User: What are we starting with, and how does the binder sit on its target?
The target, a cell division protein from Bacteroidota: MPKIVLHTKVNAPLEVVFDLARSIDLHQDSLQHTKEKAIAGRTTGLVEEGETVTWEAVHFGIKQQLTSLITDVRPHQFFADELVSGAFKHFRHEHHFSSQEDGSTLMKDIFDYDSPLGWLGHLADFLFLEKYMTRLLEQRNHFLKQTAEDGSWKELPGM
The starting design, a 63-residue minibinder: MTREEIERARAEADRLQEEIFDERDRYGARDLAEVDPRAARRVERKSARIRRLLRRIQAALRQ

A model of the two together, with the target as the first chain:
Amino acid sequence: MPKIVLHTKVNAPLEVVFDLARSIDLHQDSLQHTKEKAIAGRTTGLVEEGETVTWEAVHFGIKQQLTSLITDVRPHQFFADELVSGAFKHFRHEHHFSSQEDGSTLMKDIFDYDSPLGWLGHLADFLFLEKYMTRLLEQRNHFLKQTAEDGSWKELPGM
Amino acid sequence: MTREEIERARAEADRLQEEIFDERDRYGARDLAEVDPRAARRVERKSARIRRLLRRIQAALRQ
């Protein structure tokens, strides 16, 4: 099954990048084109260990829901979210953070998933889906980078 | 569908996916329907086409 790995250099302090990655509001703002919305669980602010979020989004004109659990939070270093229910048989998204010598932050995302369920499972061309998911994660990370670097993160709830 | 037709349909779906992301990259995270309604309509038509292509491929592979 696909494993997507992304590296993003963000010219902002570690603490800001870590908090932005946990922000419900940033995530929704980063993927507005999918109508991404937290509809249950924590629906605003910064996610904490043990919390769930139910996401609703439109992909290729089809509404999908997914509930994830925030696991294994290590402040300013790492956190993960794992599938509770939704469009996949399994997924785990790891978020890794480290400071760079120039004061920037290196953010690493590891997204590992298995067998989509529902209509996505019936239409799964693994290369097509992997490319799509990679592009969505890239869009989210680019938005995070811009928000961190231009100072607009200060306006987000919980920041 | 022949094997060749399936491969062409997959290639078309991939191409349409790239075109959708290219449209969205111009506006970052923003909702296309709000900032460029014509682009939003193009994206919707391409999404519908992708769905049809994938359904045809799925049906063919089940046989």
């Amino acid at each position: 099954m696909p494993k997507i790995v992304l590296h993003t250099k963000v010219n902002a302090p570690l603490e800001v990048v870590f908090d932005l990655a946990r922000s419900i509001d940033l995530h929704q703002d980063s993927l507005q084109h999918t109508k991404e919305k937290a509809i249950a669980g924590r629906t605003t602010g910064l996610v904490e260990e043990g919390e769930t979020v139910t996401w609703e989004a439109v992909h290729f004109g089809i509404k999908q829901q997914l509930t994830s659990l925030i696991t294994d939070v290590r402040p300013h270093q790492f956190f993960a979210d794992e599938l509770v229910s939704g469009a996949f048989k399994h997924f785990r998204h790891e978020h890794h953070f480290s400071s760079q010598e120039d004061g920037s932050t290196l953010m690493k995302d590891i997204f590992d998933y298995d067998s989509p369920l529902g209509w996505l499972g019936h239409l799964a061309d693994f290369l097509f889906l992997e490319k799509y998911m990679t592009r969505l994660l890239e869009q989210r990370n680019h938005f995070l980078k811009q928000t961190a670097e231009d100072g607009s993160w200060k306006e987000l709830p919980g920041m | 569908m022949t094997r060749e037709e399936i491969e062409r349909a997959r290639a078309e779906a991939d191409r349409l996916q790239e075109e959708i992301f290219d449209e969205r990259d111009r506006y970052g995270a923003r909702d296309l329907a709000e900032v460029d309604p014509r682009a939003a309509r193009r994206v919707e038509r391409k999404s519908a086409r992708i769905r049809r292509l994938l359904r045809r491929i799925q049906a063919a592979l089940r046989q």

Expert: All structures and binding outcomes here come from computation, not measurement. The binder has two helices joined by a loop. The first helix lies along the target's Phe128, Lys131, Tyr132 and Arg135, the loop meets target residues 30 to 35, and the second helix rests against Phe60 and its surroundings. Each mutant is built on and compared with the best design so far, the working design.

User: The binder's Asp14 only grazes the target's Phe128. What does p.Asp14His do?

Expert: Predicted binding is reduced, so the starting design stays. The mutant has no reliably modelled pose, which leaves the cause open, though losing a negative charge near the target's Lys131 may matter.

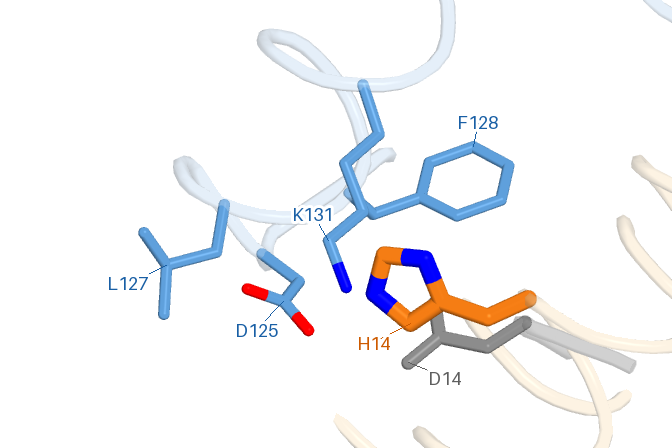
The p.Asp14His site near target Phe128 and Lys131, with the old side chain gray, the new one orange and target residues blue. Here and below, any dashes link polar atoms that lie close in one sampled model; the description keeps to bonds found in a majority of the models.

User: Binder Gln17 lies against target Phe128 and Tyr132 and hydrogen bonds to the Tyr132 backbone. How does p.Gln17Leu fare?

Expert: Predicted binding is greatly improved, and this becomes the working design. Leu17 gives up the hydrogen bond but contacts the target's Phe60 and Lys131 as well as Phe128 and Tyr132. This largely aromatic patch probably suits a nonpolar side chain better than an amide, which is costly to strip of water.

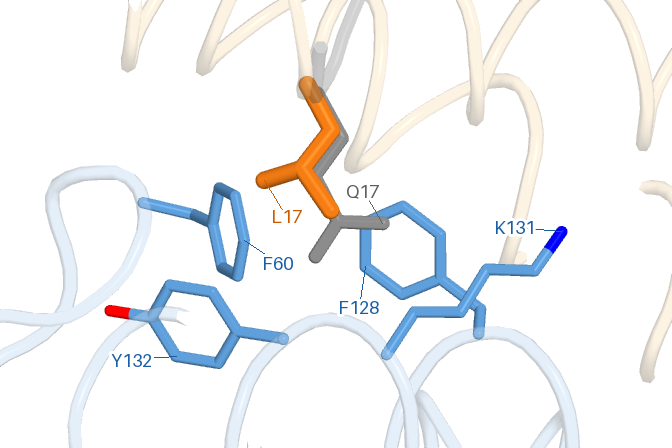
The p.Gln17Leu substitution among target Phe60, Phe128, Lys131 and Tyr132.

User: Binder Glu18 forms a salt bridge with target Arg135, and binder Ser47 touches target Phe60. What about p.Glu18Gln with p.Ser47Leu?

Expert: The pair scores far below the working design and is dropped. No dependable pose emerges. Removing the charge or crowding Phe60 could be responsible, but the effects cannot be separated.

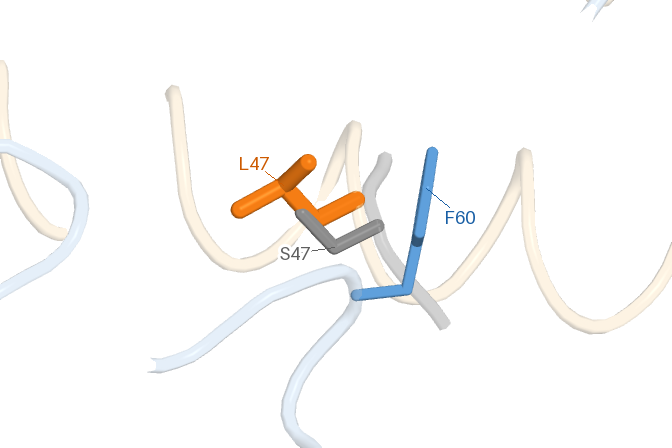
The p.Ser47Leu substitution beside target Phe60.

User: In the working design, binder Asp14 touches target Lys131 and forms a salt bridge with it. And p.Asp14Thr?

Expert: It is computed to be unfavorable, so Asp14 stays. Threonine still touches Lys131 but cannot pair with its charge, a likely reason for the loss.

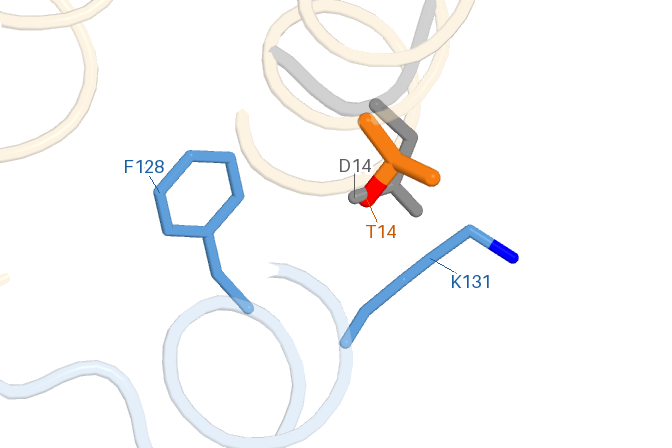
The p.Asp14Thr substitution with target Phe128 and Lys131.

User: On the binder's second helix, Leu54 rests on target Leu123 and Phe128. What happens with p.Leu54Val?

Expert: The mutant ranks worse and is set aside. Val54 meets the target's Trp119, His122 and Leu123 but no longer Phe128. New contacts appear elsewhere, including binder Arg10 with target Phe126 and binder Arg51 with target Trp119, yet they apparently do not make up for a side chain too short to reach Phe128.

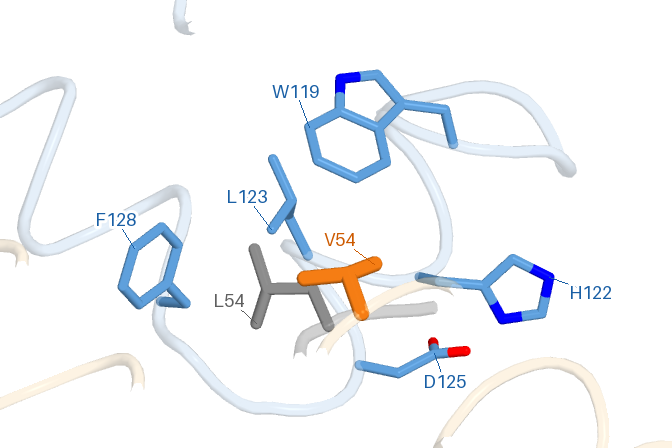
The p.Leu54Val substitution with target Trp119, His122, Leu123 and Phe128.

User: Binder Ala13 sits against target Phe128. How does p.Ala13His compare?

Expert: Predicted binding is sharply reduced, and Ala13 stays. The mutant cannot be placed with confidence. A plausible inference is that the helix passes so close to Phe128 that a methyl group fits where a ring does not.

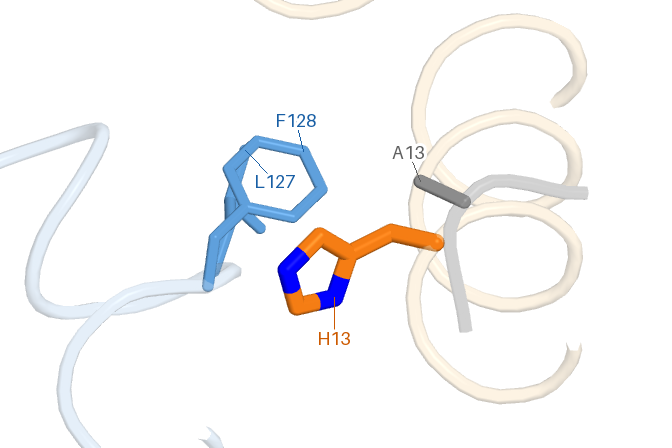
The p.Ala13His substitution beside target Leu127 and Phe128.

User: What about p.Ala13Trp with p.Ser47Tyr, where the binder's existing residues touch target Phe128 and Phe60, respectively?

Expert: Together they are predicted to destabilize the complex greatly, and neither is kept. The pose is again uncertain. Both put large rings in place of small side chains, so crowding is plausible, though neither can be singled out.

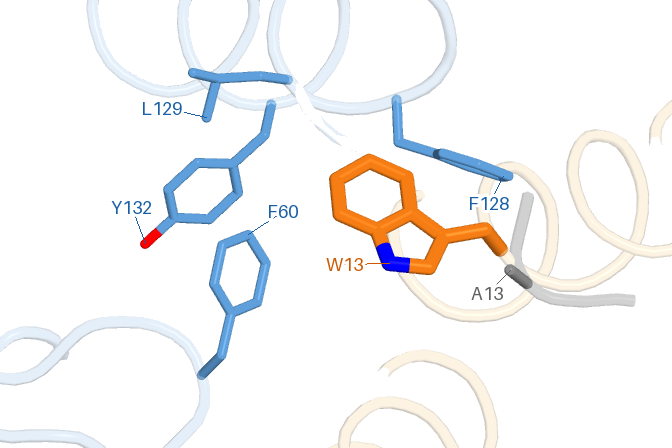
The p.Ala13Trp substitution with target Phe60, Phe128, Leu129 and Tyr132.

User: Binder Asp14 pairs with target Lys131, and binder Glu18 with target Arg135. How do p.Asp14Glu and p.Glu18Ser do together?

Expert: They score below the working design, which is retained. Glu14 preserves the salt bridge to Lys131, while Ser18 only brushes Arg135. The lost charge pair at 18 is a reasonable suspect, but the longer side chain at 14 may contribute too.

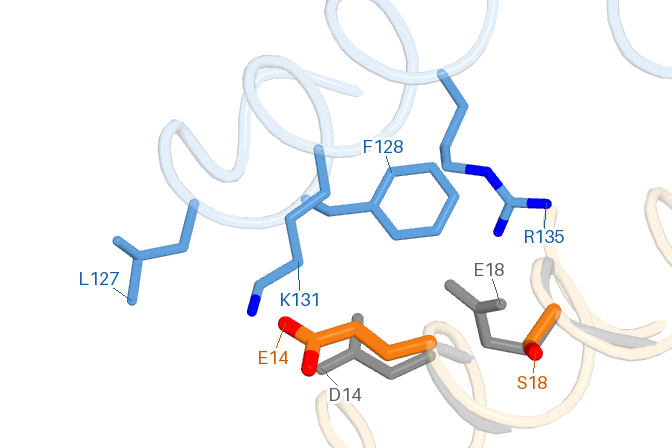
The p.Asp14Glu and p.Glu18Ser substitutions with target Phe128, Lys131 and Arg135.

User: The ring of binder Phe21 lies across target Tyr132, Arg135 and Leu136. What is the result of p.Phe21Leu?

Expert: Predicted binding is reduced, so Phe21 remains. Leu21 keeps only the Arg135 contact, and binder Glu18 loses its salt bridge to that arginine. The binder gains a contact from Ile20 to target Phe60 and backbone hydrogen bonds from Ala29 to target Gln32 and His33, but the broad ring seems to be worth more.

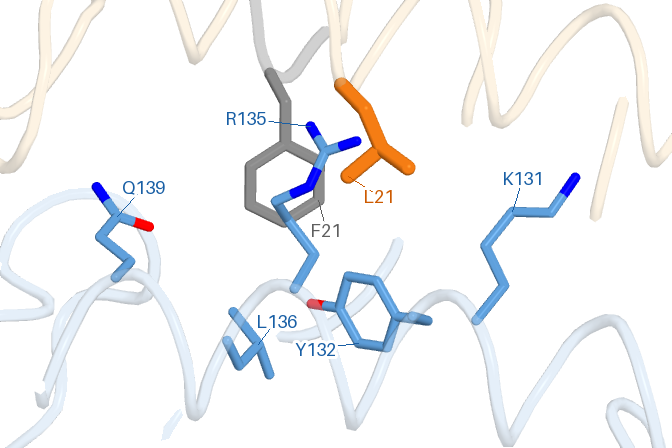
The p.Phe21Leu substitution with target Tyr132, Arg135 and Leu136.

User: Take p.Asp14Met with p.Leu17Phe. Binder Asp14 pairs with target Lys131, and Leu17 nestles among target Phe60, Phe128, Lys131 and Tyr132.

Expert: This mutant ranks far worse and is discarded. Without a trustworthy pose, the lost charge at 14 and the extra bulk at 17 both remain possible causes.

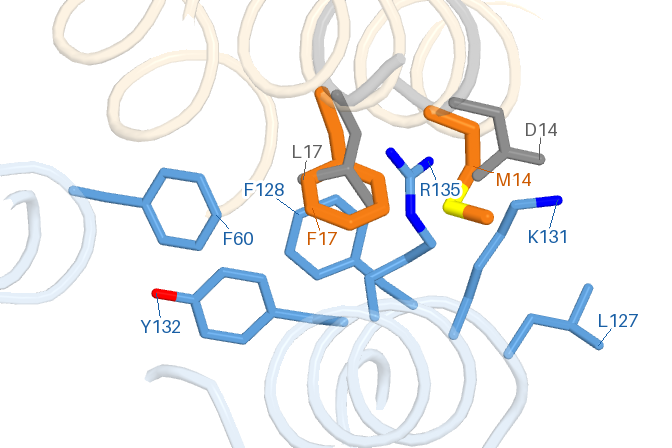
The p.Leu17Phe and p.Asp14Met substitutions with target Phe60, Phe128, Lys131 and Tyr132.

User: In the binder's loop, Asp31 forms a salt bridge with target Lys35. Binder Arg51 touches target Phe60 and Ile62 and hydrogen bonds to the Phe60 backbone. What about p.Asp31Val with p.Arg51Asp?

Expert: The combination is computed to be highly unfavorable, and the working design stands. No convincing pose is found. Valine cannot form the salt bridge, and aspartate puts a short, charged group by nonpolar target residues, so either could be costly.

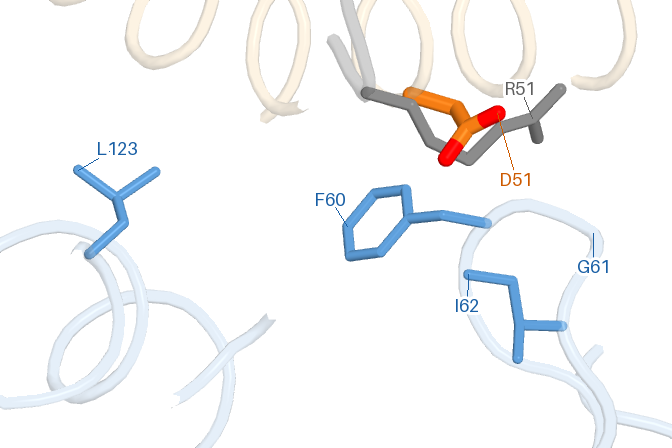
The p.Arg51Asp substitution near target Phe60, Gly61 and Ile62.

User: Near the end of the second helix, binder Gln58 touches target His122. How does p.Gln58Met turn out?

Expert: It scores below the working design, so Gln58 stays. Met58 keeps the His122 contact and adds target Trp119, so the contacts do not explain the decline.

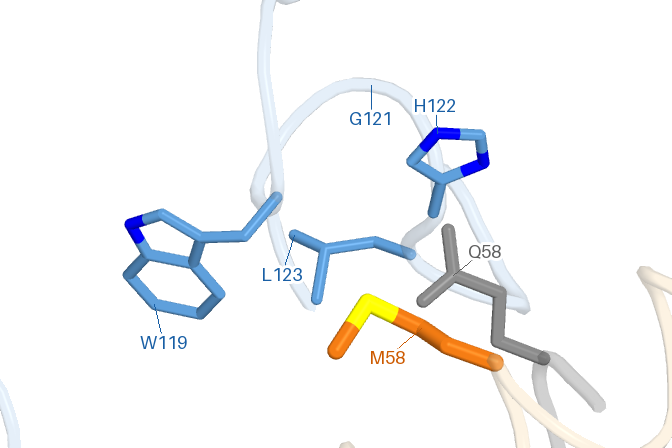
The p.Gln58Met substitution with target Trp119 and His122.

User: And p.Glu18Asp with p.Leu54Phe? Binder Glu18 pairs with target Arg135, while Leu54 contacts target Leu123 and Phe128.

Expert: Predicted binding is improved, and both substitutions enter the working design. Asp18 forms its salt bridge with the target's Lys131 in this model, and Phe54 keeps Leu123 and Phe128 while adding Asp125. Retaining an acid and widening the nonpolar surface both make chemical sense, but neither can be credited alone.

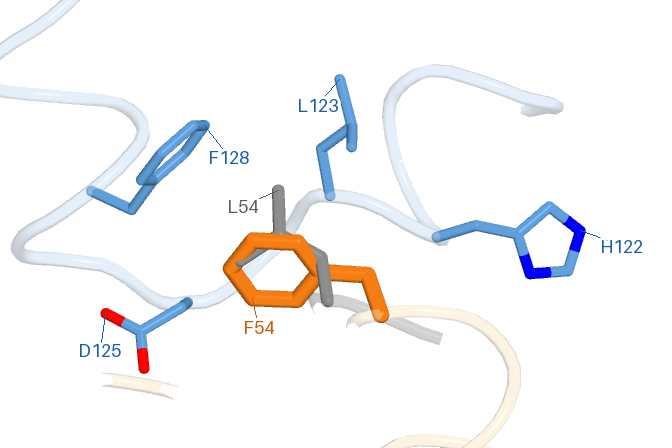
The p.Leu54Phe substitution with target Leu123, Asp125 and Phe128.

User: Binder Arg24 touches target His33 and hydrogen bonds to it. What does p.Arg24Trp do?

Expert: It is predicted to stabilize the complex and is carried forward. Trp24 loses that hydrogen bond but lies against the target's His33, Thr34 and Tyr132, and binder Ala29 gains a backbone hydrogen bond with His33. The wide indole ring probably fills the space between the target's loop and helix better than a flexible arginine.

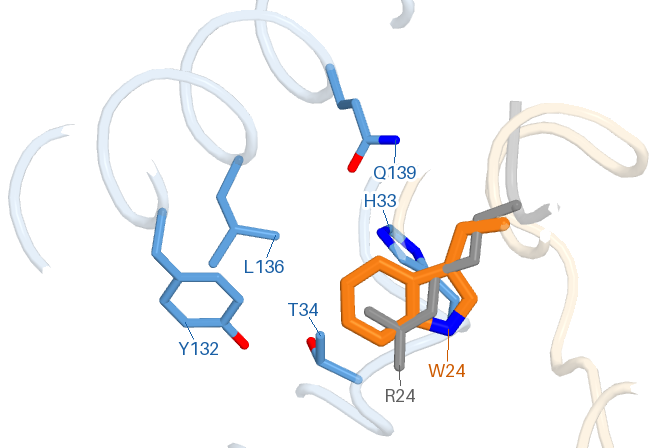
The p.Arg24Trp substitution with target His33, Thr34 and Tyr132.

User: Binder Arg51 now touches target Ile62 and hydrogen bonds to the Phe60 backbone. What about p.Arg51Leu?

Expert: Predicted binding is essentially unchanged, and the working design keeps Arg51. Leu51 contacts Phe60 and Ile62, while binder Gln58 gains a hydrogen bond to the backbone of target Gly121. These gains may roughly offset the lost hydrogen bond.

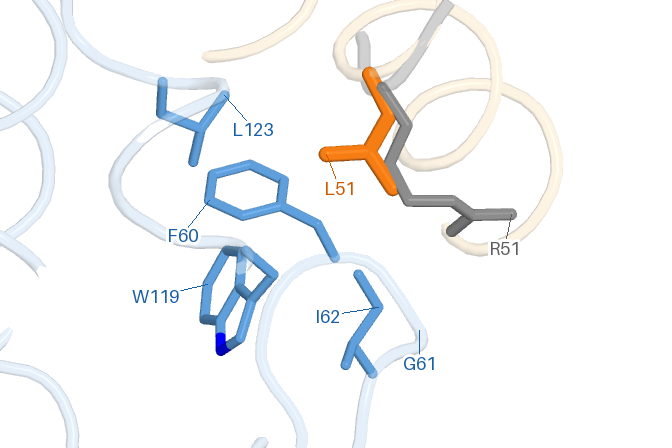
The p.Arg51Leu substitution with target Phe60, Gly61 and Ile62.

User: Binder Leu17 still contacts target Phe60, Phe128, Lys131 and Tyr132. How does p.Leu17Trp fare?

Expert: It ranks far worse, and Leu17 is retained. Trp17 touches only Tyr132, and binder Trp24 loses its contact with target Thr34. Tryptophan is probably too big for this site and disturbs how the helix sits.

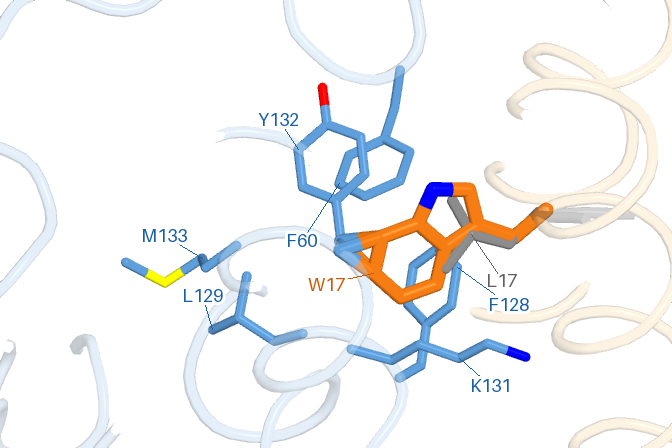
The p.Leu17Trp substitution with target Phe60, Phe128, Lys131 and Tyr132.

User: With Leu17 in that same site and binder Trp24 against target His33, Thr34 and Tyr132, what comes of restoring the starting residues through p.Leu17Gln and p.Trp24Arg?

Expert: Predicted binding is reduced, so neither is adopted. Gln17 hydrogen bonds to the target's Arg135 and the backbones of Phe128 and Tyr132 but loses Phe60, and Arg24 reaches only His33. Binder Ile20 picks up Phe60, while binder Phe21 loses target Gln139 and binder Asp25 loses its bonds to Arg135 and Gln139. As the earlier single substitutions suggest, close packing seems more valuable at these positions than hydrogen bonds.

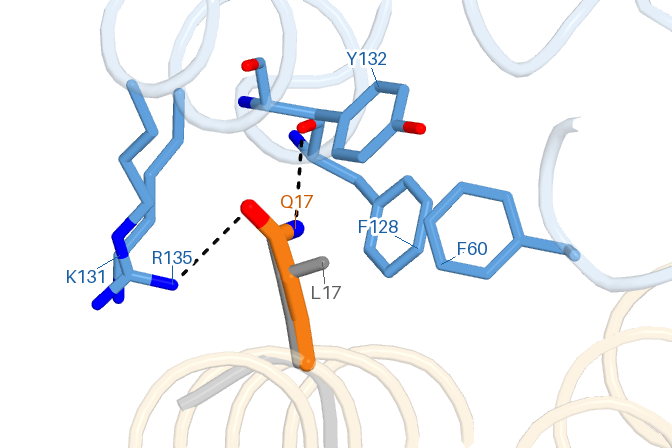
The p.Leu17Gln substitution with target Phe60, Phe128, Tyr132 and Arg135.

User: Which design is best overall?

Expert: The one carrying p.Gln17Leu, p.Glu18Asp, p.Arg24Trp and p.Leu54Phe. It scores far above the starting design, and its interface is predicted with confidence.
Its sequence is: MTREEIERARAEADRLLDEIFDEWDRYGARDLAEVDPRAARRVERKSARIRRLFRRIQAALRQ

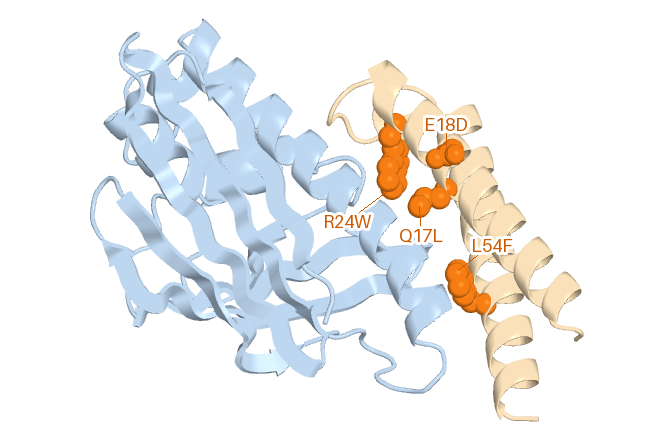
The final complex, with the target pale blue, the binder pale orange and the side chains that differ from the start as orange spheres.

User: What does this target want from a binder?

Expert: The predictions favor well-fitted nonpolar side chains over the target's Phe60, Phe128 and Tyr132. On the binder, that means leucine at 17, phenylalanine at 21 and tryptophan at 24, which also reaches target His33 and Thr34. Position 54 seems to need enough length to reach Phe128, as leucine and phenylalanine do.

They also favor acids facing the target's positive charges. In the final model, binder Asp14 pairs with Lys131, Asp18 with Lys131 and Arg135, Asp25 with Arg135, and Asp31 with Lys35, though only position 14 is tested alone. Binder Ala29 adds backbone hydrogen bonds to the target's loop, and position 51 accepts arginine or leucine.

The predictions argue against enlarging Ala13, putting tryptophan at 17, shrinking Phe21 or residue 54, removing the charge at 14, and placing methionine at 58. Bulk at 47, phenylalanine at 17, aspartate at 51 and neutral residues at 18 or 31 also look risky, but that evidence comes only from paired substitutions.